Engineer: The target is an FAD/NAD(P)-binding domain-containing protein: MTQTIAILGGNLRALSTVHTILDSQPDAEVHIVEETAEIGLSAEAPGIISLWPIVPAHWLSELGTQEPNSLSGAIRRSWLVKAMATSLASRGCTFHLRTRVEDISQENEVTFVGAGILGSGKTSFGIVLDMRTPTHPGKEWQGGVCIQCHAPSFGIKGERPDGTTEVWWRGQEPDHGKWVHRMRWVGDDPTSSLMADINAGIDAGKNLIDTIIQP

The starting design is a 94-residue minibinder: GYFKIKPGMSLEEIYEIAKKLKELYIEGFDVVDDVEDLIEVLAEALDDDEDRRKWVRKFAEKFKKLPYPGKLVMQRFVLDDIIDIAKNKLGIDL

The predicted pose of the binder on its target:
């Protein structure tokens, strides 16, 4: 018997939840509802990792030459999100982009506005999981990506597979760096925030499986 | 192409075109050809920064060799890097 599952949000945590669900319940009907036009389009956030791999290989699609290896200390998070979303689409997950959720009833009726397949209206799901709610309190971080030989002595750093170094710090940049990419982000410690989001998503997926799908 | 992209363009012109290309991309347009041209023109504009120029050239070569579906996915990341390199060189705050 197939449950219809709505996941609200298209961030790294949400995508990890859906992959976790589909690993256990491959026939589950999962819908991801995302307000933006593209999964991973607008999010610039830390990609620091302590080791690779960090997810099963089948969670990732081939998107280009940005895949980490055992020596990598960072990954572009927007690439990871896109790679995971592309794999979910191949796994049969339905994406409703440009769709804003305005209300969720106590009976799992979702009210939304948008231009996706669902349009504007109301739809009931067997399960609704709201993963849109980032914590509001967080520290402001500055980030930058530079080629390795330009890496500064400051900041939390990790090497990306493309020969660049990802750097995160608090406050004003001490000296003007030679950046190929600059980022600003509000959140938890960059050292662990990527893995924390993945693990939170896995835990949410396992909890849903254990308590509702296969109780 | 949506824009005339020529050798010798200034960093400011490159920055403005890259922003407009990103707007088109967000609206659903395929901007791969313009992106491919623009990254090469950026490398030429970095003539006073040989380390970044070399990196940008390597990036451009990798992008050029991608199969078309890979270019469709990666064009956004190339645009983001073009924008930020130009901003950094121009001294514009982010």
């Amino acid at each position: 018997m197939t449950q219809t599952i709505a996941i609200l949000g298209g961030n790294l945590r949400a995508l990890s939840t859906v992959h976790t669900i589909l690993d256990s319940q491959p026939d589950a009907e999962v819908h991801i509802v995302e307000e933006t036009a593209e999964i991973g389009l607008s999010a610039e956030a830390p990609g620091i990792i302590s080791l690779w791999p960090i997810v099963p290989a089948h969670w990732l699609s081939e998107l280009g030459t940005q895949e980490p290896n055992s020596l990598s200390g960072a990954i572009r998070r927007s690439w990871l999100v896109k790679a995971m979303a592309t794999s979910l689409a191949s796994r049969g997950c339905t994406f409703h982009l440009r769709t804003r959720v305005e209300d969720i009833s106590q009976e799992n009726e979702v009210t939304f506005v948008g231009a996706g397949i669902l349009g504007s209206g109301k739809t009931s799901f067997g399960i609704v999981l709201d993963m849109r709610t980032p914590t509001h309190p967080g520290k402001e971080w500055q980030g930058g990506v530079c080629i390795q030989c330009h890496a500064p002595s400051f900041g939390i750093k990790g090497e990306r597979p493309d020969g660049t170094t990802e750097v995160w710090w608090r406050g004003q940049e001490p000296d003007h760096g030679k950046w190929v990419h600059r980022m600003r982000w509000v959140g938890d410690d960059p050292t662990s925030s990527l893995m924390a989001d993945i693990n939170a998503g896995i835990d949410a997926g396992k909890n849903l499986i254990d308590t509702i799908i296969q109780p | 192409g949506y824009f005339k992209i020529k050798p010798g363009m200034s960093l400011e012109e490159i920055y403005e075109i890259a922003k407009k290309l990103k707007e088109l991309y967000i609206e659903g347009f395929d901007v791969v050809d313009d992106v491919e041209d623009l990254i090469e023109v950026l490398a030429e504009a970095l003539d006073d920064d040989e380390d970044r120029r070399k990196w940008v050239r390597k990036f451009a070569e990798k992008f050029k060799k991608l199969p078309y579906p890979g270019k469709l996915v990666m064009q956004r990341f190339v645009l983001d890097d073009i924008i930020d390199i130009a901003k950094n060189k121009l001294g514009i705050d982010l």

Where do they meet?

Analyst: Binder helix 1 lies by target Glu38 and Leu41, and helix 3 by Ile147. Helix 4 runs from target Leu63 past Trp79 to the strand carrying Val180 and His181. All structures and effects on binding here are computed, not measured. Each trial is compared with the template, the best design so far.

Engineer: Binder Asp80 only grazes target His181. Does binding rise after p.Asp80Asn?

Analyst: No, predicted binding falls sharply, and no reliable pose emerges. Asparagine keeps the size but drops the charge, so charge may matter.

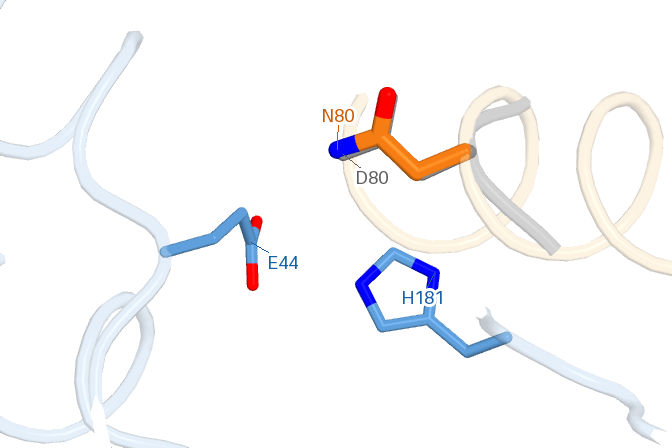
Replacement p.Asp80Asn overlaid on the template pose, old side chain gray, new orange, and target Glu44 and His181 blue. In every panel, a dashed line is a polar contact in that particular model; a bond that most other predictions lack is treated as absent in the text.

Engineer: Binder Glu27 and Lys62 skim target Arg98 and Thr65 respectively, while Phe77 rests against target Arg76, Ser78 and Trp79. How does p.Glu27Asp/p.Lys62Glu/p.Phe77Arg affect recognition?

Analyst: Predicted recognition suffers badly, with no dependable pose. A positive charge beside target Arg76 could be repelled, though the replacements aren't separated.

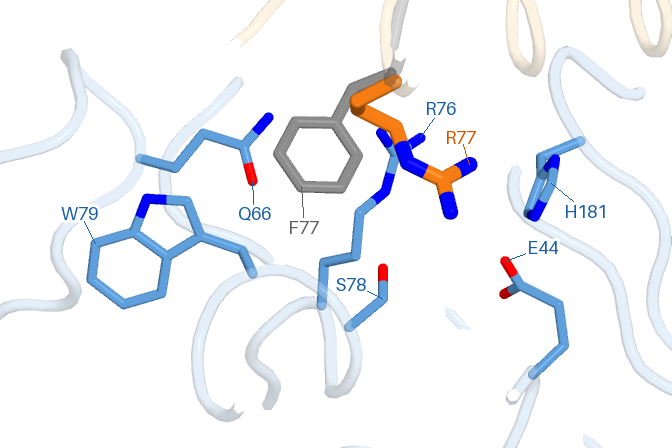
Replacement p.Phe77Arg overlaid on the template pose, by target Arg76, Ser78 and Trp79.

Engineer: Binder Trp55 covers target Ile147, Thr164 and Val180, Val73 meets target Leu63, and Asp84 hydrogen-bonds to target His181 and Arg182's backbone. What would you anticipate from p.Trp55Asn/p.Val73Tyr/p.Asp84Gln?

Analyst: A steep predicted decline, without a credible pose. Losing the broad tryptophan ring is one possible cause among three.

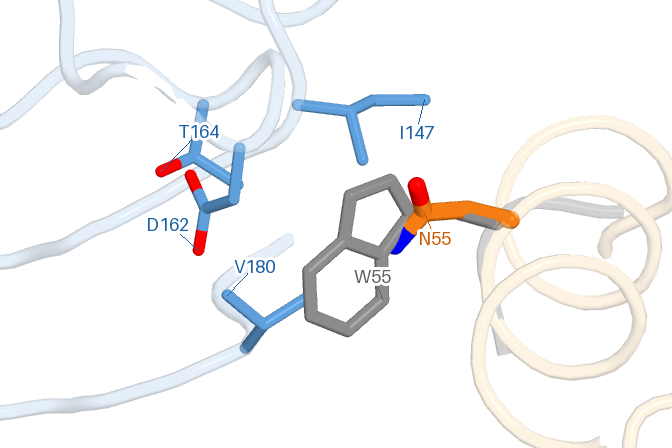
Replacement p.Trp55Asn overlaid on the template pose, by target Ile147, Thr164 and Val180.

Engineer: Back to binder Asp80, at the edge of target His181. Weaker or stronger with p.Asp80Gln?

Analyst: Much weaker in the prediction, and the pose is uncertain. Both neutral amides fail, suggesting the carboxylate matters, although its sparse contacts don't explain why.

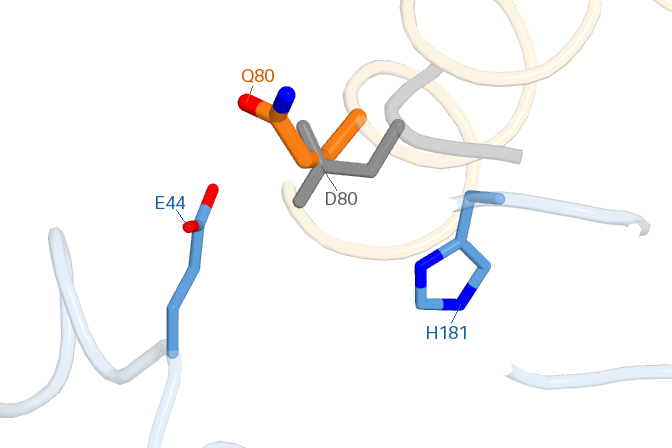
Replacement p.Asp80Gln with target Glu44 and His181.

Engineer: Besides packing, binder Trp55 hydrogen-bonds to target Asp162's backbone. Is binding lost with p.Trp55Phe?

Analyst: Yes, modelled binding declines greatly, leaving no trustworthy pose. Phenylalanine is smaller and lacks the ring NH, so aromaticity alone seems insufficient.

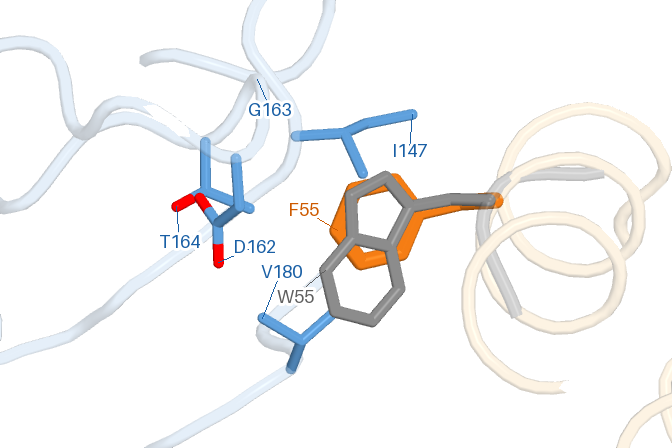
Replacement p.Trp55Phe overlaid on the template pose, by target Ile147, Asp162 and Val180.

Engineer: Binder Asp84 bonds to target His181 and Arg182's backbone. What consequence does p.Asp84Ser have?

Analyst: Predicted binding becomes much stronger, making this the template. Serine stays against target His181 and hydrogen-bonds to Val180's backbone. A small, neutral side chain probably fits this strand more comfortably.

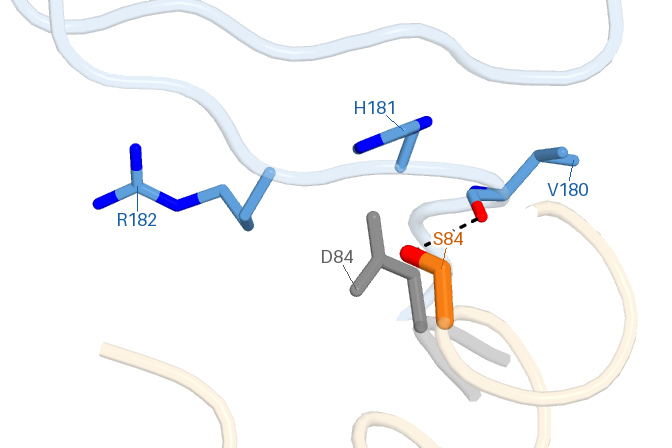
Replacement p.Asp84Ser with target Val180, His181 and Arg182.

Engineer: Binder Ser84 holds that strand, Glu27 skims target Arg98, and binder Arg76 touches target Leu41 and forms a salt bridge with Glu38. Does binding rise after p.Glu27Lys/p.Arg76Ala/p.Ser84Met?

Analyst: No, it is predicted to fall steeply. Lys27 still skims target Arg98, Ala76 has no stable contact, and Met84 lies against target His181 and Arg182 without serine's hydrogen bond. Binder Asn88 also leaves target Lys178. Bulk at position 84 may contribute, but isn't isolated.

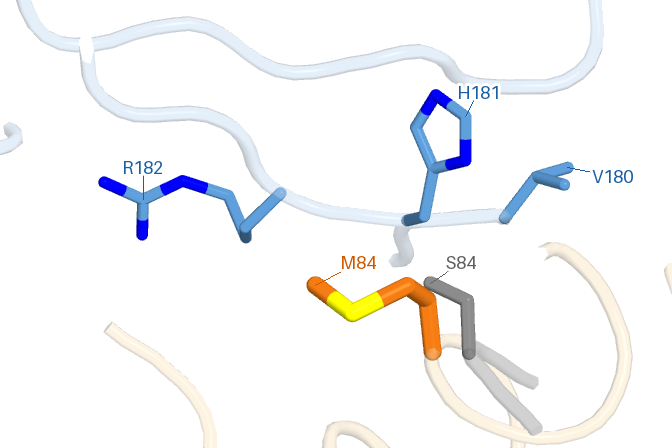
Replacement p.Ser84Met with target Val180, His181 and Arg182.

Engineer: Binder Phe77 now nestles among target Arg76, Ser78, Trp79 and Lys82. What does p.Phe77Ile do to recognition?

Analyst: Computed recognition suffers greatly. Isoleucine keeps three of those partners but loses Trp79, and binder Asp80 ends up near the like-charged target Glu44. The site probably needs the ring's reach and flat face.

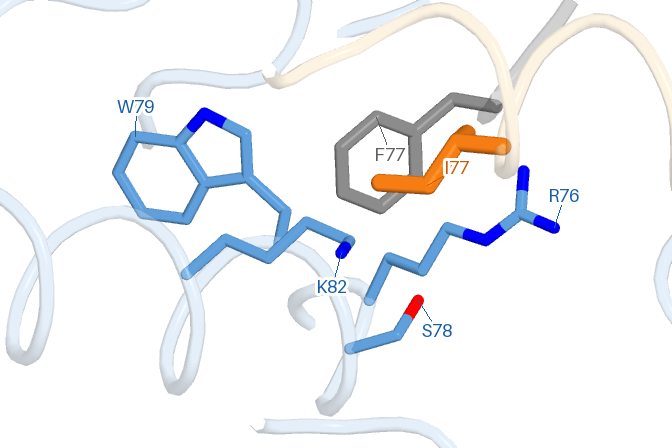
Replacement p.Phe77Ile with target Arg76, Ser78, Trp79 and Lys82.

Engineer: Binder Arg76 pairs with target Glu38 and leans on Leu41. What would you expect from p.Arg76Lys?

Analyst: Essentially no predicted change, so the template stays. Lysine keeps the Leu41 contact without the salt bridge, which therefore looks dispensable.

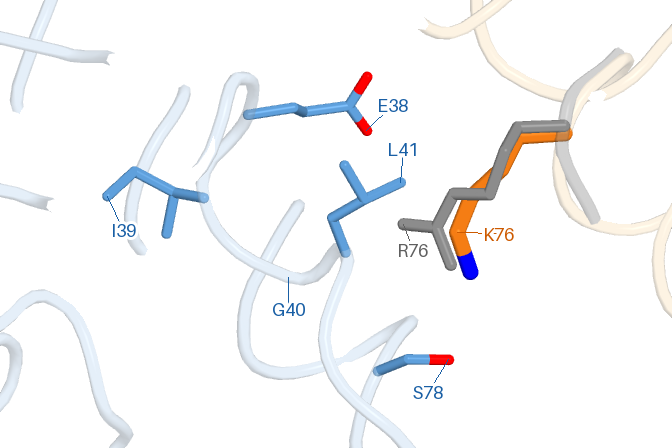
Replacement p.Arg76Lys with target Glu38 and Leu41.

Engineer: Binder Asn88 sits against target Lys178 and Trp179. Weaker or stronger with p.Asn88Tyr?

Analyst: Weaker, as modelled. Tyrosine touches target Trp179 and bonds to Gly177's backbone, but binder Trp55 loses target Val180. The larger ring may disturb neighbouring packing.

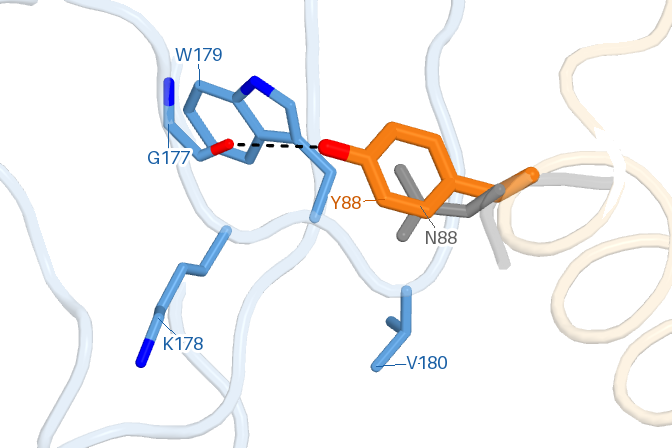
Replacement p.Asn88Tyr with target Gly177, Lys178 and Trp179.

Engineer: Binder Phe59 brushes target Gln66, Gly70 has no regular partner, and Leu94 rests on target Arg184. Is binding lost with p.Phe59Gln/p.Gly70Glu/p.Leu94Gln?

Analyst: No, predicted binding improves, and this becomes the template. The new contacts are faint: Gln59 with target Asp162, Glu70 with target Glu62 and Gly64, and Gln94 with target Arg184. However, binder Phe77's backbone gains a hydrogen bond to target Arg76, and Ser84 gains one to target His181. Helix 4 may settle better, though no single replacement can take credit.

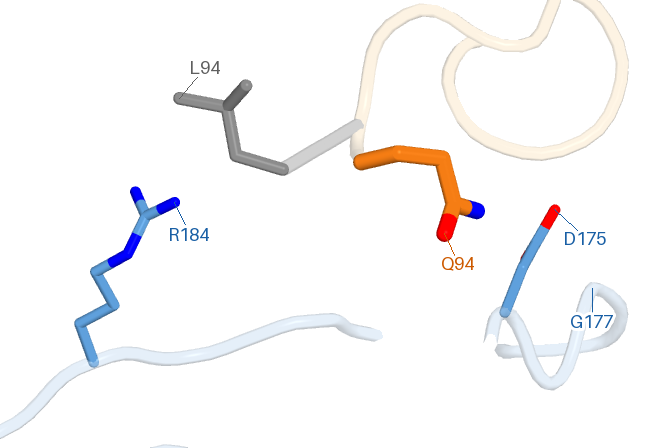
Replacement p.Leu94Gln with target Asp175, Gly177 and Arg184.

Engineer: In this template, binder Asn88 touches target Trp179. What follows from p.Asn88Asp?

Analyst: Predicted binding is about unchanged, so it isn't kept. Aspartate retains that contact and bonds to Trp179's backbone. Unlike tyrosine it matches asparagine's size, which may explain the tolerance.

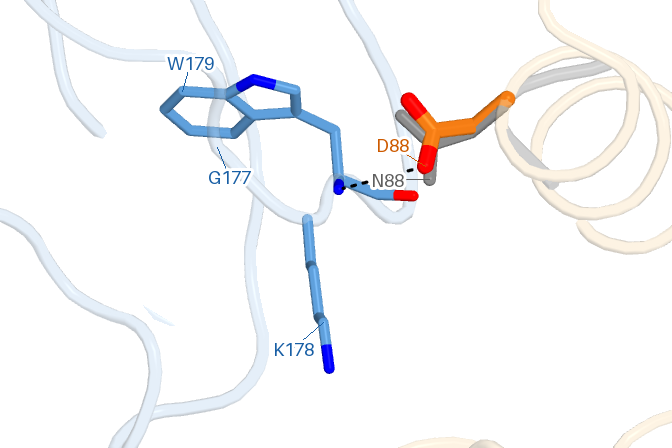
Replacement p.Asn88Asp with target Gly177, Lys178 and Trp179.

Engineer: Binder Asp51 meets target Cys149 and bonds to His150, Lys62 grazes target Thr65, and Ile85 presses on target Val180. Does binding rise after p.Asp51Thr/p.Lys62Leu/p.Ile85Thr?

Analyst: No, computed binding drops sharply. Thr51 touches target Ile147 and His150 without the hydrogen bond, Leu62 rests on target Thr65, and Thr85 scarcely reaches target Val180. Binder Asp81 also loses its bond to target His181. Thinner hydrophobic cover over Val180 is plausibly one of several causes.

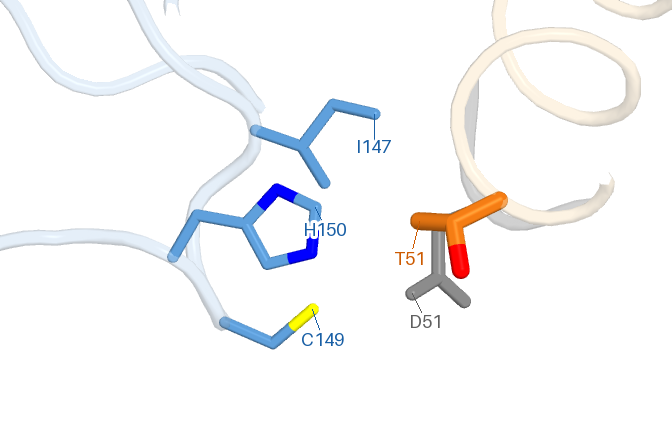
Replacement p.Asp51Thr with target Ile147, Cys149 and His150.

Engineer: Binder Arg52 contacts target Ile147, Lys178 and Trp179's backbone. Binder Arg76 pairs with target Glu38, and Ser84 bonds to target Val180 and His181. How does recognition respond to p.Arg52Leu/p.Arg76His/p.Ser84Gly?

Analyst: It looks essentially the same in the prediction, and the template stands. Leu52 keeps target Ile147, His76 meets target Lys82, and Gly84 only skims the strand. Binder Ile85 and Asn88 gain hydrogen bonds to the target backbone, perhaps compensating because glycine allows a close approach.

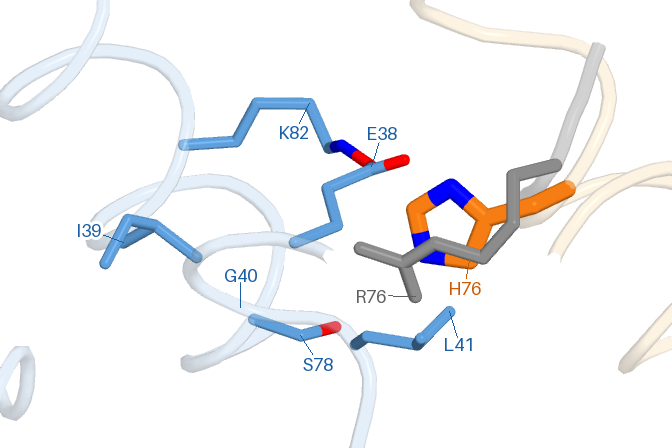
Replacement p.Arg76His with target Glu38, Leu41 and Lys82.

Engineer: Binder Met74 lies against target Gly64, Gln66 and Trp79. What would you anticipate from p.Met74His?

Analyst: Essentially no change in modelled binding, so methionine stays. Histidine just brushes target Thr65 and Trp79, suggesting that methionine's packing adds little.

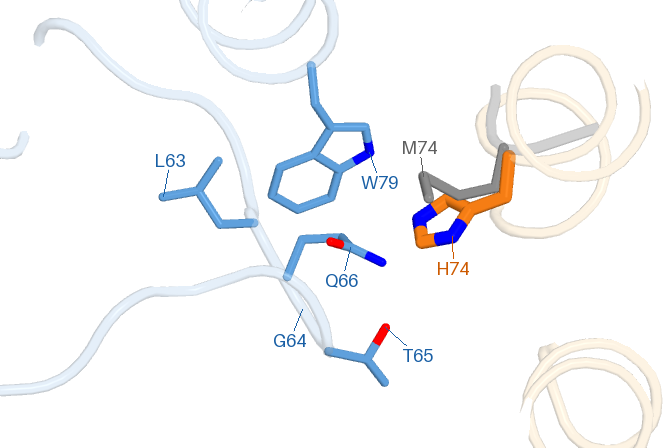
Replacement p.Met74His with target Gly64, Thr65, Gln66 and Trp79.

Engineer: Binder Arg52 spans target Ile147, Lys178 and Trp179. Weaker or stronger with p.Arg52Thr?

Analyst: Neither, by prediction, and the template holds. Threonine lightly touches target Ile147, His150 and Val180. Some neighbouring contacts go, while binder Asn88 gains a bond to target Val180's backbone. Arginine's length and charge appear unnecessary here.

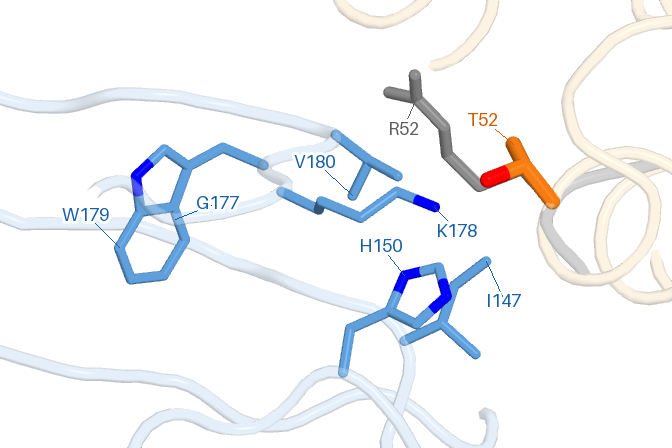
Replacement p.Arg52Thr with target Ile147, His150 and Val180.

Engineer: Binder Tyr25 bonds to target Glu38, Arg52 spans that same patch, and Val73 touches target Leu63 and Lys82. Is binding lost with p.Tyr25His/p.Arg52Trp/p.Val73Asp?

Analyst: No, predicted binding is preserved, without displacing the template. His25 keeps the Glu38 bond, and Trp52 spreads over target Ile147, His150 and Lys178 through Val180. Asp73 retains target Leu63 and bonds through its own backbone to target Lys82. These positions seem permissive, though gains and losses could cancel.

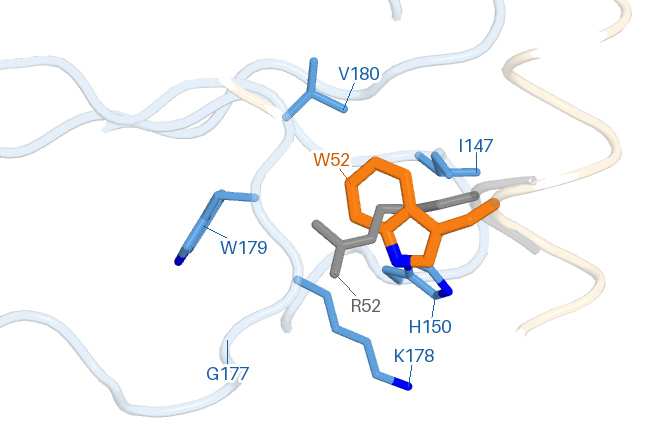
Replacement p.Arg52Trp with target Ile147, His150, Lys178 and Trp179.

Engineer: Which design ranks best overall?

Analyst: The one carrying p.Phe59Gln/p.Gly70Glu/p.Asp84Ser/p.Leu94Gln, with a confidently modelled interface and far better predicted binding than the start: GYFKIKPGMSLEEIYEIAKKLKELYIEGFDVVDDVEDLIEVLAEALDDDEDRRKWVRKQAEKFKKLPYPEKLVMQRFVLDDIISIAKNKLGIDQ

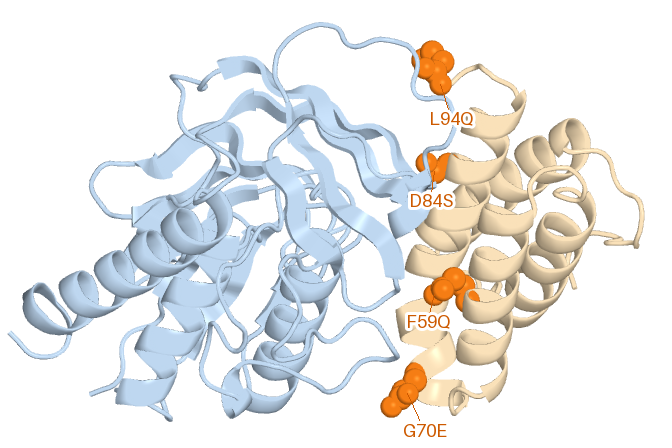
The final complex, target pale blue and binder pale orange, with side chains changed from the start as orange spheres.

Engineer: What does this target want from a binder?

Analyst: The predictions favour two aromatic anchors on the binder: Trp55, covering target Ile147 and Val180 while bonding to Asp162's backbone, and Phe77, reaching target Trp79. They also favour aspartate at binder position 80, a small residue such as serine at 84, a compact one at 88, and probably a hydrophobic one at 85. Polar Gln59, Glu70 and Gln94 help as a set. Binder positions 52, 74 and 76 accept some variety. The changes to avoid are shrinking either anchor, putting an amide at 80, and adding bulk beside the target strand at 88 or, probably, 84.